# Side-chain choices for a nanobody against ureidoglycolate hydrolase

The target is ureidoglycolate hydrolase from Pseudomonadota, an enzyme of purine breakdown. Its site combines a short helical stretch with strands and loops, mixing nonpolar and charged side chains.

Target sequence: MIEIEPRPLSQAEFAPFGRVIEAPALPRRDYFDAELASRRSHANASLSLVTNDPVRESVLAFSSLECHPHSSQSFIPMSAGRWLVVVAPDALGRPDMQQALAFIAGPSQGITFRPGVWHLGLHVLDRRSTHAIFMWRDGTEGDETFVDVEPTTIDLSKILKEA

Starting nanobody sequence: DVQLVESGGGLVQPGGSLRLSCAASGFTPSIPWTGWFRQAPGKEREFIGSIFLRSGSIFYAVSEKGRFTISRDNSKNTLYLQMNSLRPEDTAVYYCAAFVKEGKRGTFYWGQGTLVTVSS

Backbone model:
């Protein structure tokens, strides 16, 4: 059983996995293009919305992770509370769960995963939430890979009380 | 306690080269992630690149492609940043960082930084 203590999302700590997307404090345009990538010439840009109900468990358990080997994937909150971002470094084609990280993203923080980054599917906190998802897809099994991992838990009890 | 000490900063002319070192000490488990950051005056701290110990994978920020090289000497527990073709905009304090997870808790450690100045 692997346990992970969640921590606030920050660009510095997320940098090995991708880019944190944050709005500028003053009027201006910031670009977040550097981590956007497609590795397949036939894949098409895909923009979708997903709505999820919040995690109800004070301890979240999971035993699989996913990655998108050929595309970056961006998640941008549209109407959201806080949400969970779980990543693991790669070790010889598999997630290194001993070094997995869990981040609590704020309602105004988005992310882009680099291609091939191991991550947990979207989990939202606080309330029913909607995110925009941008990536490249070709509709084949090459769009994503799932792997089984050691059973892992994240204790959300302190985080949920802060809401 | 992990301690990180950067060295090798200094004054260099445009087009020059500099090699920074980061000596790590005080850790018992291996450090799975180490990397370089920099902070120019008035700017946010910027990621340069990192290395994952277990896979040996090295990642670079796109803006640093081709000029900077990260390497590690495991026998000396030292991370290096080779910087070539330096420009005035590379002037910054350069920081080494490491992530160490002990049980369920992870901690990011930062060095004190070493100043690099690129000017004629």
């Amino acid at each position: 059983m692997i346990e992970i203590e969640p921590r606030p999302l920050s660009q510095a700590e997320f940098a090995p996995f991708g880019r944190v997307i944050e709005a500028p404090a003053l009027p201006r345009r910031d670009y977040f293009d550097a981590e956007l990538a497609s590795r397949r010439s036939h894949a098409n840009a895909s923009l979708s919305l997903v709505t999820n109900d919040p995690v109800r468990e004070s301890v979240l358990a999971f035993s699989s992770l996913e990655c998108h080997p050929h595309s970056s994937q961006s998640f941008i909150p549209m109407s959201a509370g806080r949400w969970l971002v779980v990543v693991a470094p790669d070790a010889l084609g598999r997630p290194d769960m001993q070094q997995a990280l869990a981040f609590i993203a704020g309602p105004s923080q988005g992310i882009t995963f680099r291609p091939g980054v191991w991550h947990l599917g979207l989990h939202v906190l606080d309330r029913r939430s909607t995110h925009a998802i941008f990536m490249w897809r070709d509709g084949t099994e090459g769009d994503e890979t799932f792997v089984d991992v050691e059973p892992t838990t994240i204790d959300l009890s302190k985080i949920l009380k802060e809401a | 306690d992990v301690q990180l000490v950067e060295s090798g900063g200094g004054l260099v002319q445009p087009g020059g080269s500099l090699r920074l070192s980061c000596a790590a000490s005080g850790f018992t488990p291996s450090i799975p992630w180490t990397g370089w950051f920099r902070q120019a005056p008035g700017k946010e701290r910027e990621f340069i690149g990192s290395i994952f110990l277990r896979s040996g994978s090295i990642f670079y920020a796109v803006s640093e492609k081709g000029r900077f090289t990260i390497s590690r000497d495991n026998s000396k527990n030292t991370l290096y940043l080779q910087m070539n073709s330096l420009r005035p905009e590379d002037t910054a304090v350069y920081y080494c960082a490491a992530f160490v997870k002990e049980g369920k808790r992870g901690t990011f450690y930062w060095g004190q930084g070493t100043l690099v100045t690129v000017s004629s």

Residues are numbered sequentially along each chain, without an antibody numbering scheme. All structures and binding effects here are computed, and none comes from experiment. Each mutant is built on the best design so far, called the parent sequence.

## 1. S57A and G106Y

S57A in CDR2 and G106Y in CDR3 are together predicted to boost binding greatly. Y106 keeps glycine's backbone hydrogen bond to target R7, adds one to the backbone of target A100 and rests against target L101. Position 57 has no steady contact as serine or alanine. Elsewhere, binder W33 gains contact with target E13.

The added ring is a plausible source of the gain, but neither substitution is tested alone. Both enter the parent sequence.

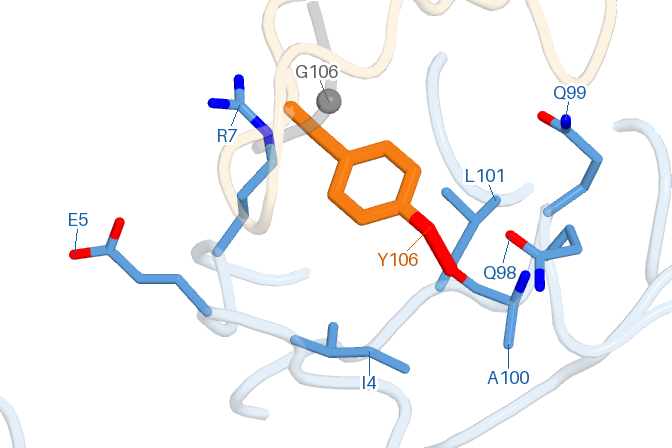
G106Y near target R7, A100 and L101, with the old side chain in gray, the new one in orange and target residues in blue. The close-ups each come from a single predicted structure, whose polar contacts are dashed; the text follows the consensus of the predictions, so the two can differ.

## 2. W33Y, Y106F and F108M

Combining W33Y in CDR1 with Y106F and F108M in CDR3 is predicted to be strongly deleterious. Y33 still meets target P16 but trades packing on target E13 for hydrogen bonds to the helix backbone. F106, lacking a hydroxyl, loses the bond to target A100. M108 covers target A12 and E13 as phenylalanine does. The loss cannot be assigned to one substitution, and none is kept.

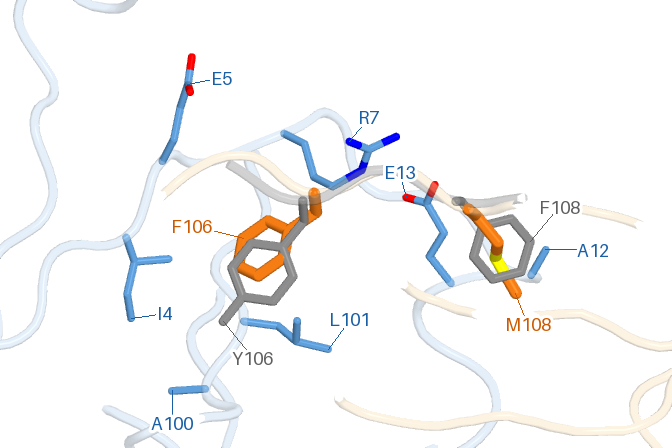
Y106F and F108M with target R7, A12, E13, A100 and L101.

## 3. V100T and F108M

The CDR3 pair V100T and F108M is predicted to strengthen binding substantially. Local contacts do not explain why: position 100 has no steady partner before or after, and position 108 stays against target A12 and E13. Farther away, binder F47 gains target R114 and binder F59 gains target P89 and D90, so the nanobody may settle differently.

Both substitutions are carried forward. F108M alone now seems an unlikely cause of mutant 2's decline.

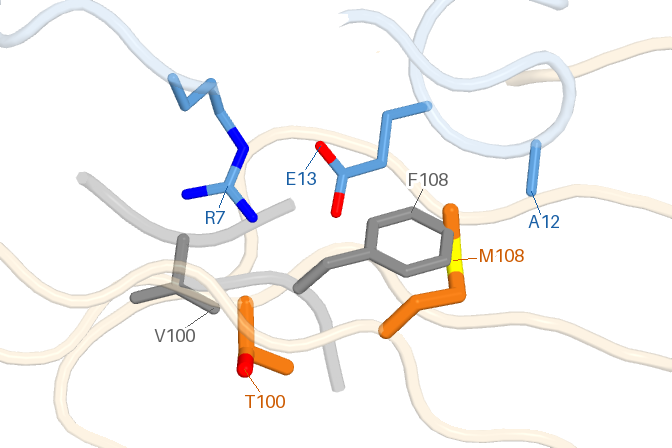
V100T and F108M with target R7, A12 and E13.

## 4. P32I, F99Y and K101R

P32I in CDR1, with F99Y and K101R in CDR3, is expected to help binding. Proline only grazes target Q99, whereas I32 packs against it and forms a backbone hydrogen bond. Y99 keeps the ring's contacts with target E13 and L101 and adds hydrogen bonds to target R7 and E13. Tyrosine seems well suited to this spot, where charged and nonpolar groups meet. R101 just brushes target E3, while lysine has no steady partner.

All three join the parent sequence, their separate contributions unresolved.

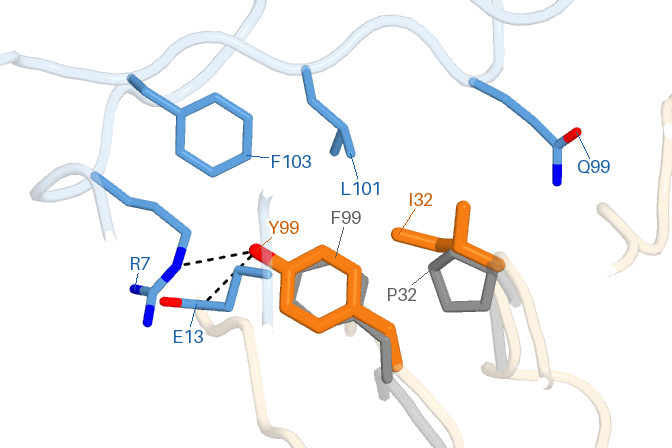
P32I and F99Y with target R7, E13, Q99 and L101.

## 5. S55A and Y99K

S55A in CDR2, paired with Y99K, is predicted to diminish binding. A55 stays against target D96 and keeps its backbone bond to target Q99. K99 forms a salt bridge with target E13, but gives up packing on target L101 and brings a positive charge close to target R7. Repulsion and lost packing may outweigh the new ion pair. The parent sequence stands.

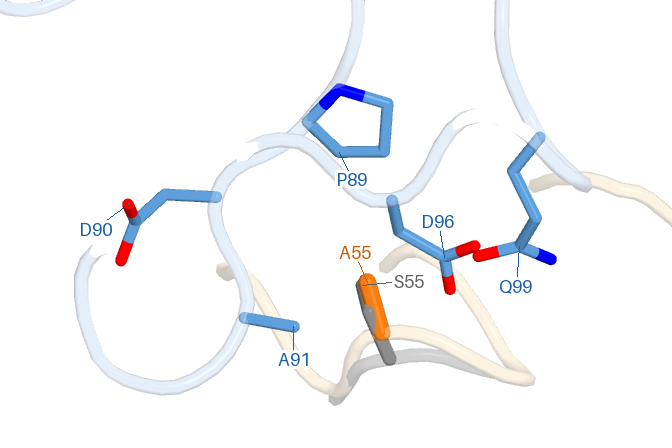
S55A with target P89, A91, D96 and Q99.

## 6. R54Y and M108Y

R54Y in CDR2 and M108Y are expected to hurt binding considerably. R54 lies along target D96, Q98 and Q99 and forms a salt bridge with the aspartate; uncharged Y54 retains only Q99. Y108 preserves methionine's contacts and adds a hydrogen bond to the backbone of target A12. The contacts therefore suggest that losing arginine is the larger cost. Neither substitution is retained.

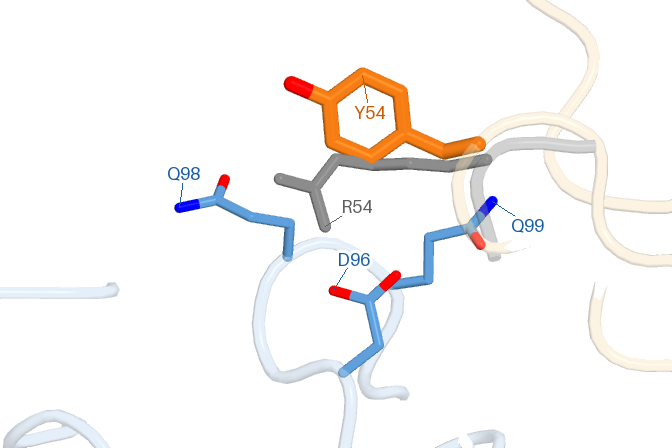
R54Y with target D96, Q98 and Q99.

## 7. A57K and K104Y

The mutant carrying A57K and the CDR3 substitution K104Y is predicted to weaken binding. Alanine scarcely reaches target P89 and D90, while K57 packs against both and forms a salt bridge with D90. Position 104 meets target E5 with either side chain. These contacts leave the decline unexplained, and the parent sequence is unchanged.

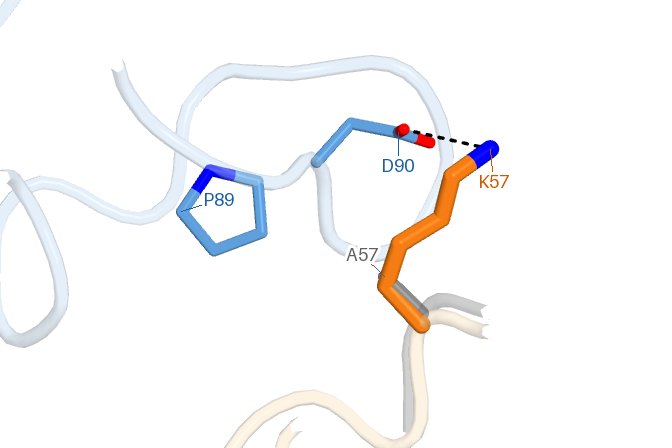
A57K with target P89 and D90.

## 8. I32L and R101K

Together, I32L and R101K are predicted to be neutral. L32 keeps the backbone hydrogen bond to target Q99 but loses isoleucine's packing there, and K101 gives up a faint contact with target E3. Both side-chain contacts appear dispensable in this setting. The parent sequence keeps I32 and R101.

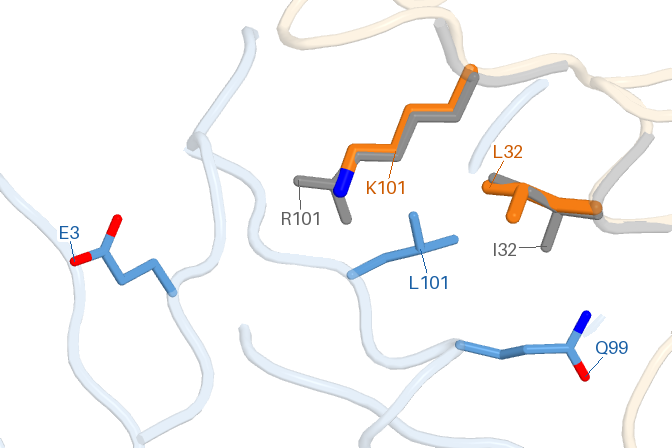
I32L and R101K with target E3, Q99 and L101.

## 9. L53V and Y99R

L53V in CDR2 plus Y99R is predicted to diminish binding sharply. Position 53 only skims target Q99 either way. R99 forms a salt bridge with target E13, but sits near the like charge of target R7 and no longer covers target L101. The resemblance to mutant 5 suggests that a positive side chain fits poorly here. The mutant is set aside.

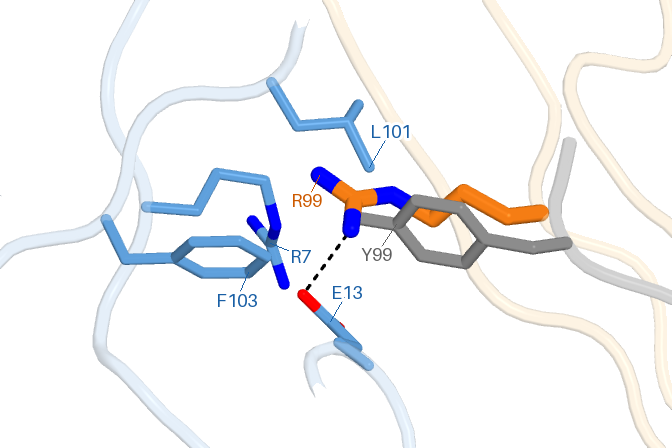
Y99R with target R7, E13, L101 and F103.

## 10. W33I, F59M and R101H

W33I, the CDR2 substitution F59M and R101H are jointly predicted to weaken binding greatly. I33 keeps target P16 and gains F17, but loses E13. Binder F59 rests on target P16, F17 and P89, whereas methionine makes only glancing contacts. H101 reaches target Q99, while binder I32 loses its backbone bond to that residue.

Removing two broad aromatic faces probably loosens the fit around the target helix. The parent sequence stays.

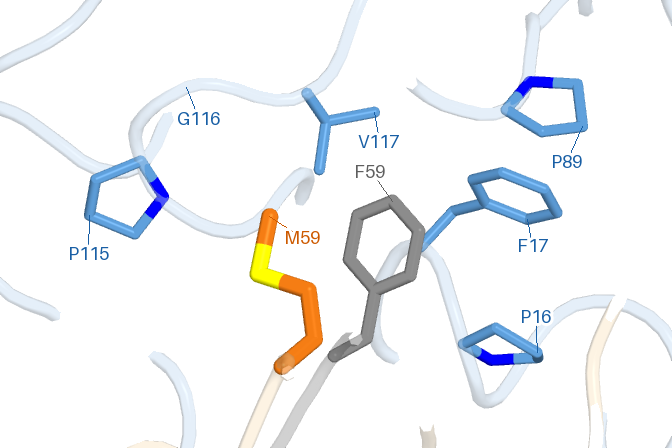
F59M with target P16, F17, P89, P115 and V117.

## 11. R54K and Y106H

The pairing of R54K and Y106H is predicted to be deleterious. Although still positive, K54 loses the salt bridge to target D96 and touches only target Q99. H106 keeps target R7 but loses E5 and L101, and binder Y99 loses its hydrogen bonds. Charge alone apparently does not reproduce arginine's contacts, though either substitution could account for the decline. Neither is adopted.

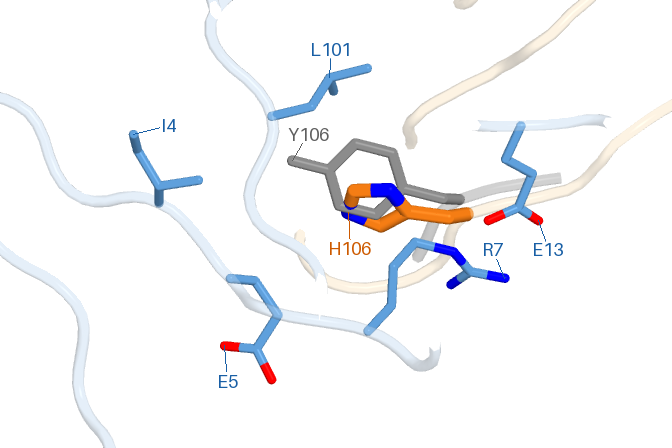
Y106H with target E5, R7, E13 and L101.

## 12. W33Y, T34E and Y106G

W33Y and T34E in CDR1, with Y106G, are expected to leave binding about the same. Y33 packs against target P16 and L101 and hydrogen bonds to the backbone of target E13. Position 34 has no steady contact before or after. G106 trades the ring's packing for a backbone bond to target R7, and binder L53 and R54 gain backbone bonds to target Q99.

Tyrosine at 106 is thus less essential than mutant 1 suggests. The parent sequence is retained.

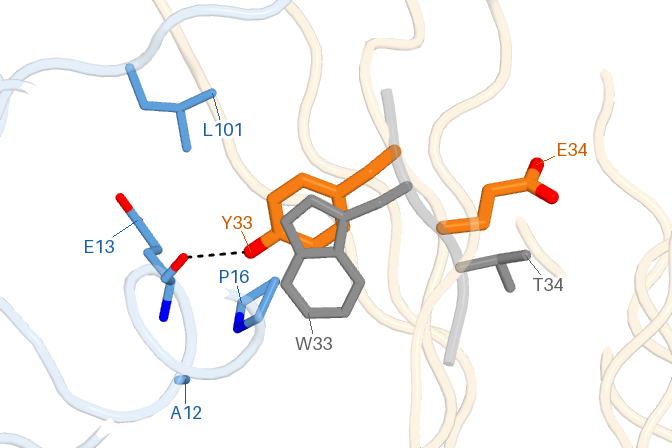
W33Y and T34E with target A12, E13, P16 and L101.

## 13. R54S and Y106F

R54S with Y106F is expected to hurt binding. S54 replaces the salt bridge to target D96 with a hydrogen bond and no longer reaches target Q98. F106 retains target R7 and L101 but loses E5. The result fits a preference for arginine at 54, although Y106F also appears in mutant 2 and may share the cost. Neither is carried forward.

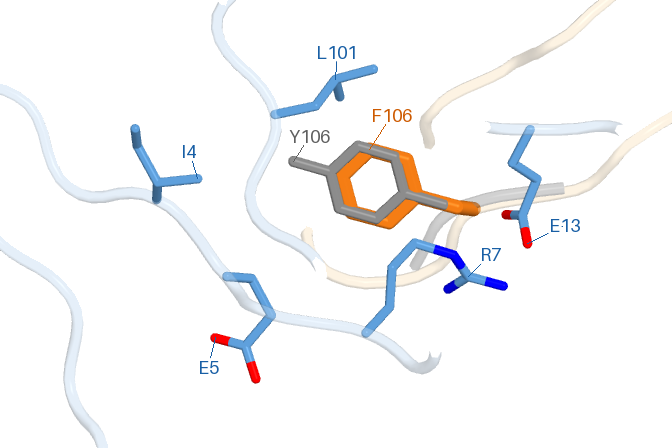
Y106F with target E5, R7 and L101.

## 14. T34E and Y106G

T34E and Y106G are predicted to be neutral as a pair. E34 again has no steady partner, and G106 exchanges packing on target E5, R7 and L101 for a backbone bond to R7. The extra CDR2 backbone bonds to target Q99 return and may compensate.

Mutant 12 differs only by W33Y, so that substitution appears tolerated in this background. The parent sequence does not change.

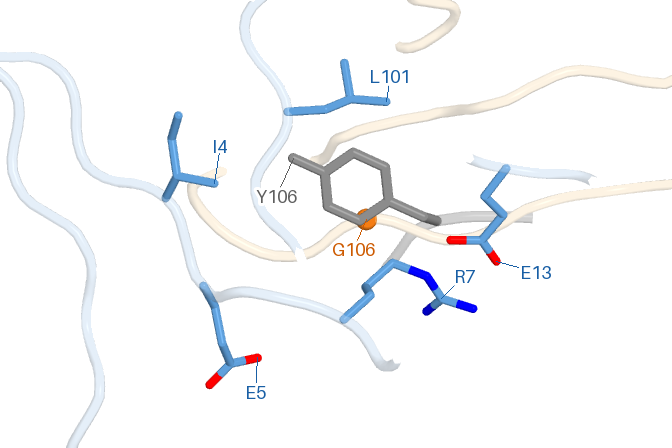
Y106G with target E5, R7 and L101.

## 15. R54S and S55Y

The adjacent substitutions R54S and S55Y are predicted to be severely deleterious. In the parent sequence, R54 pairs with target D96 while S55 nestles against target A91 and D96. The mutant cannot be placed reliably on the target, so its contacts are unknown. Losing the salt bridge while crowding a bulky ring against the loop is one possible explanation. The mutant is dropped.

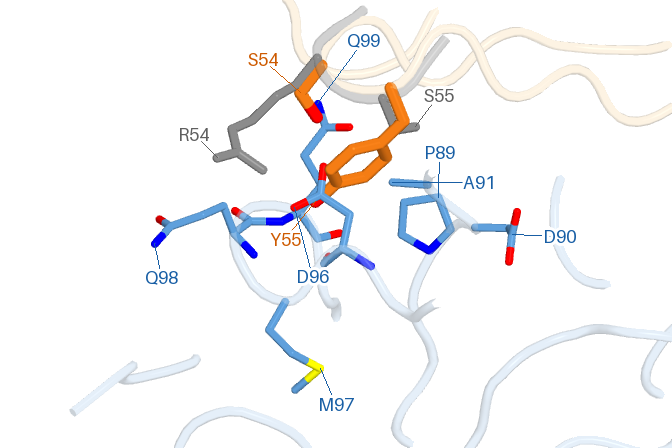
R54S and S55Y laid onto the parent sequence's pose, with target A91, D96, Q98 and Q99.

## What this target wants from a binder

Mutant 4 is the best design overall and is predicted to bind far better than the start, with a confidently modelled interface. It carries P32I, S57A, F99Y, V100T, K101R, G106Y and F108M.

Final sequence: DVQLVESGGGLVQPGGSLRLSCAASGFTPSIIWTGWFRQAPGKEREFIGSIFLRSGAIFYAVSEKGRFTISRDNSKNTLYLQMNSLRPEDTAVYYCAAYTREGKRYTMYWGQGTLVTVSS

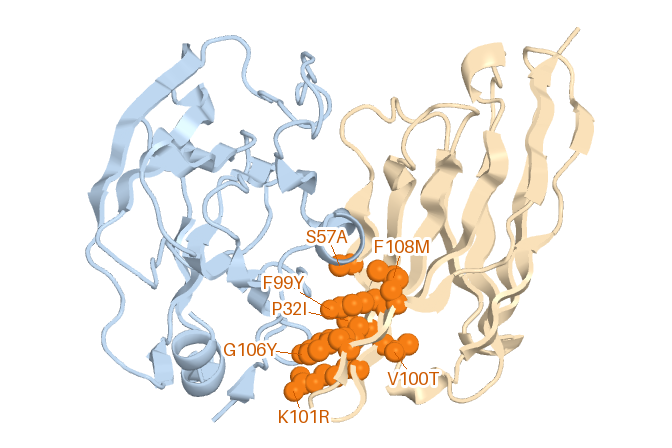
The final complex, with the target in pale blue, the binder in pale orange and side chains that differ from the start as orange spheres.

The predictions favor aromatic cover around target P16, supplied by binder W33, F47, F52 and F59, although F47 and F52 are never varied. They also favor arginine at binder position 54, facing target D96, and tyrosine at 99, bridging target R7 and E13. Methionine at 108 fits against target A12 and E13, and a small serine at 55 fits the target loop. Position 106 accommodates tyrosine or, alongside T34E, glycine, while 32 and 101 tolerate conservative changes.

The predictions disfavor replacing R54, placing a positive charge at binder position 99, and stripping the rings from 33 and 59 together. Bulk at 55 is also suspect, and a new salt bridge does not by itself signal a predicted gain. Because the substitutions come in groups, these preferences for individual positions remain inferences.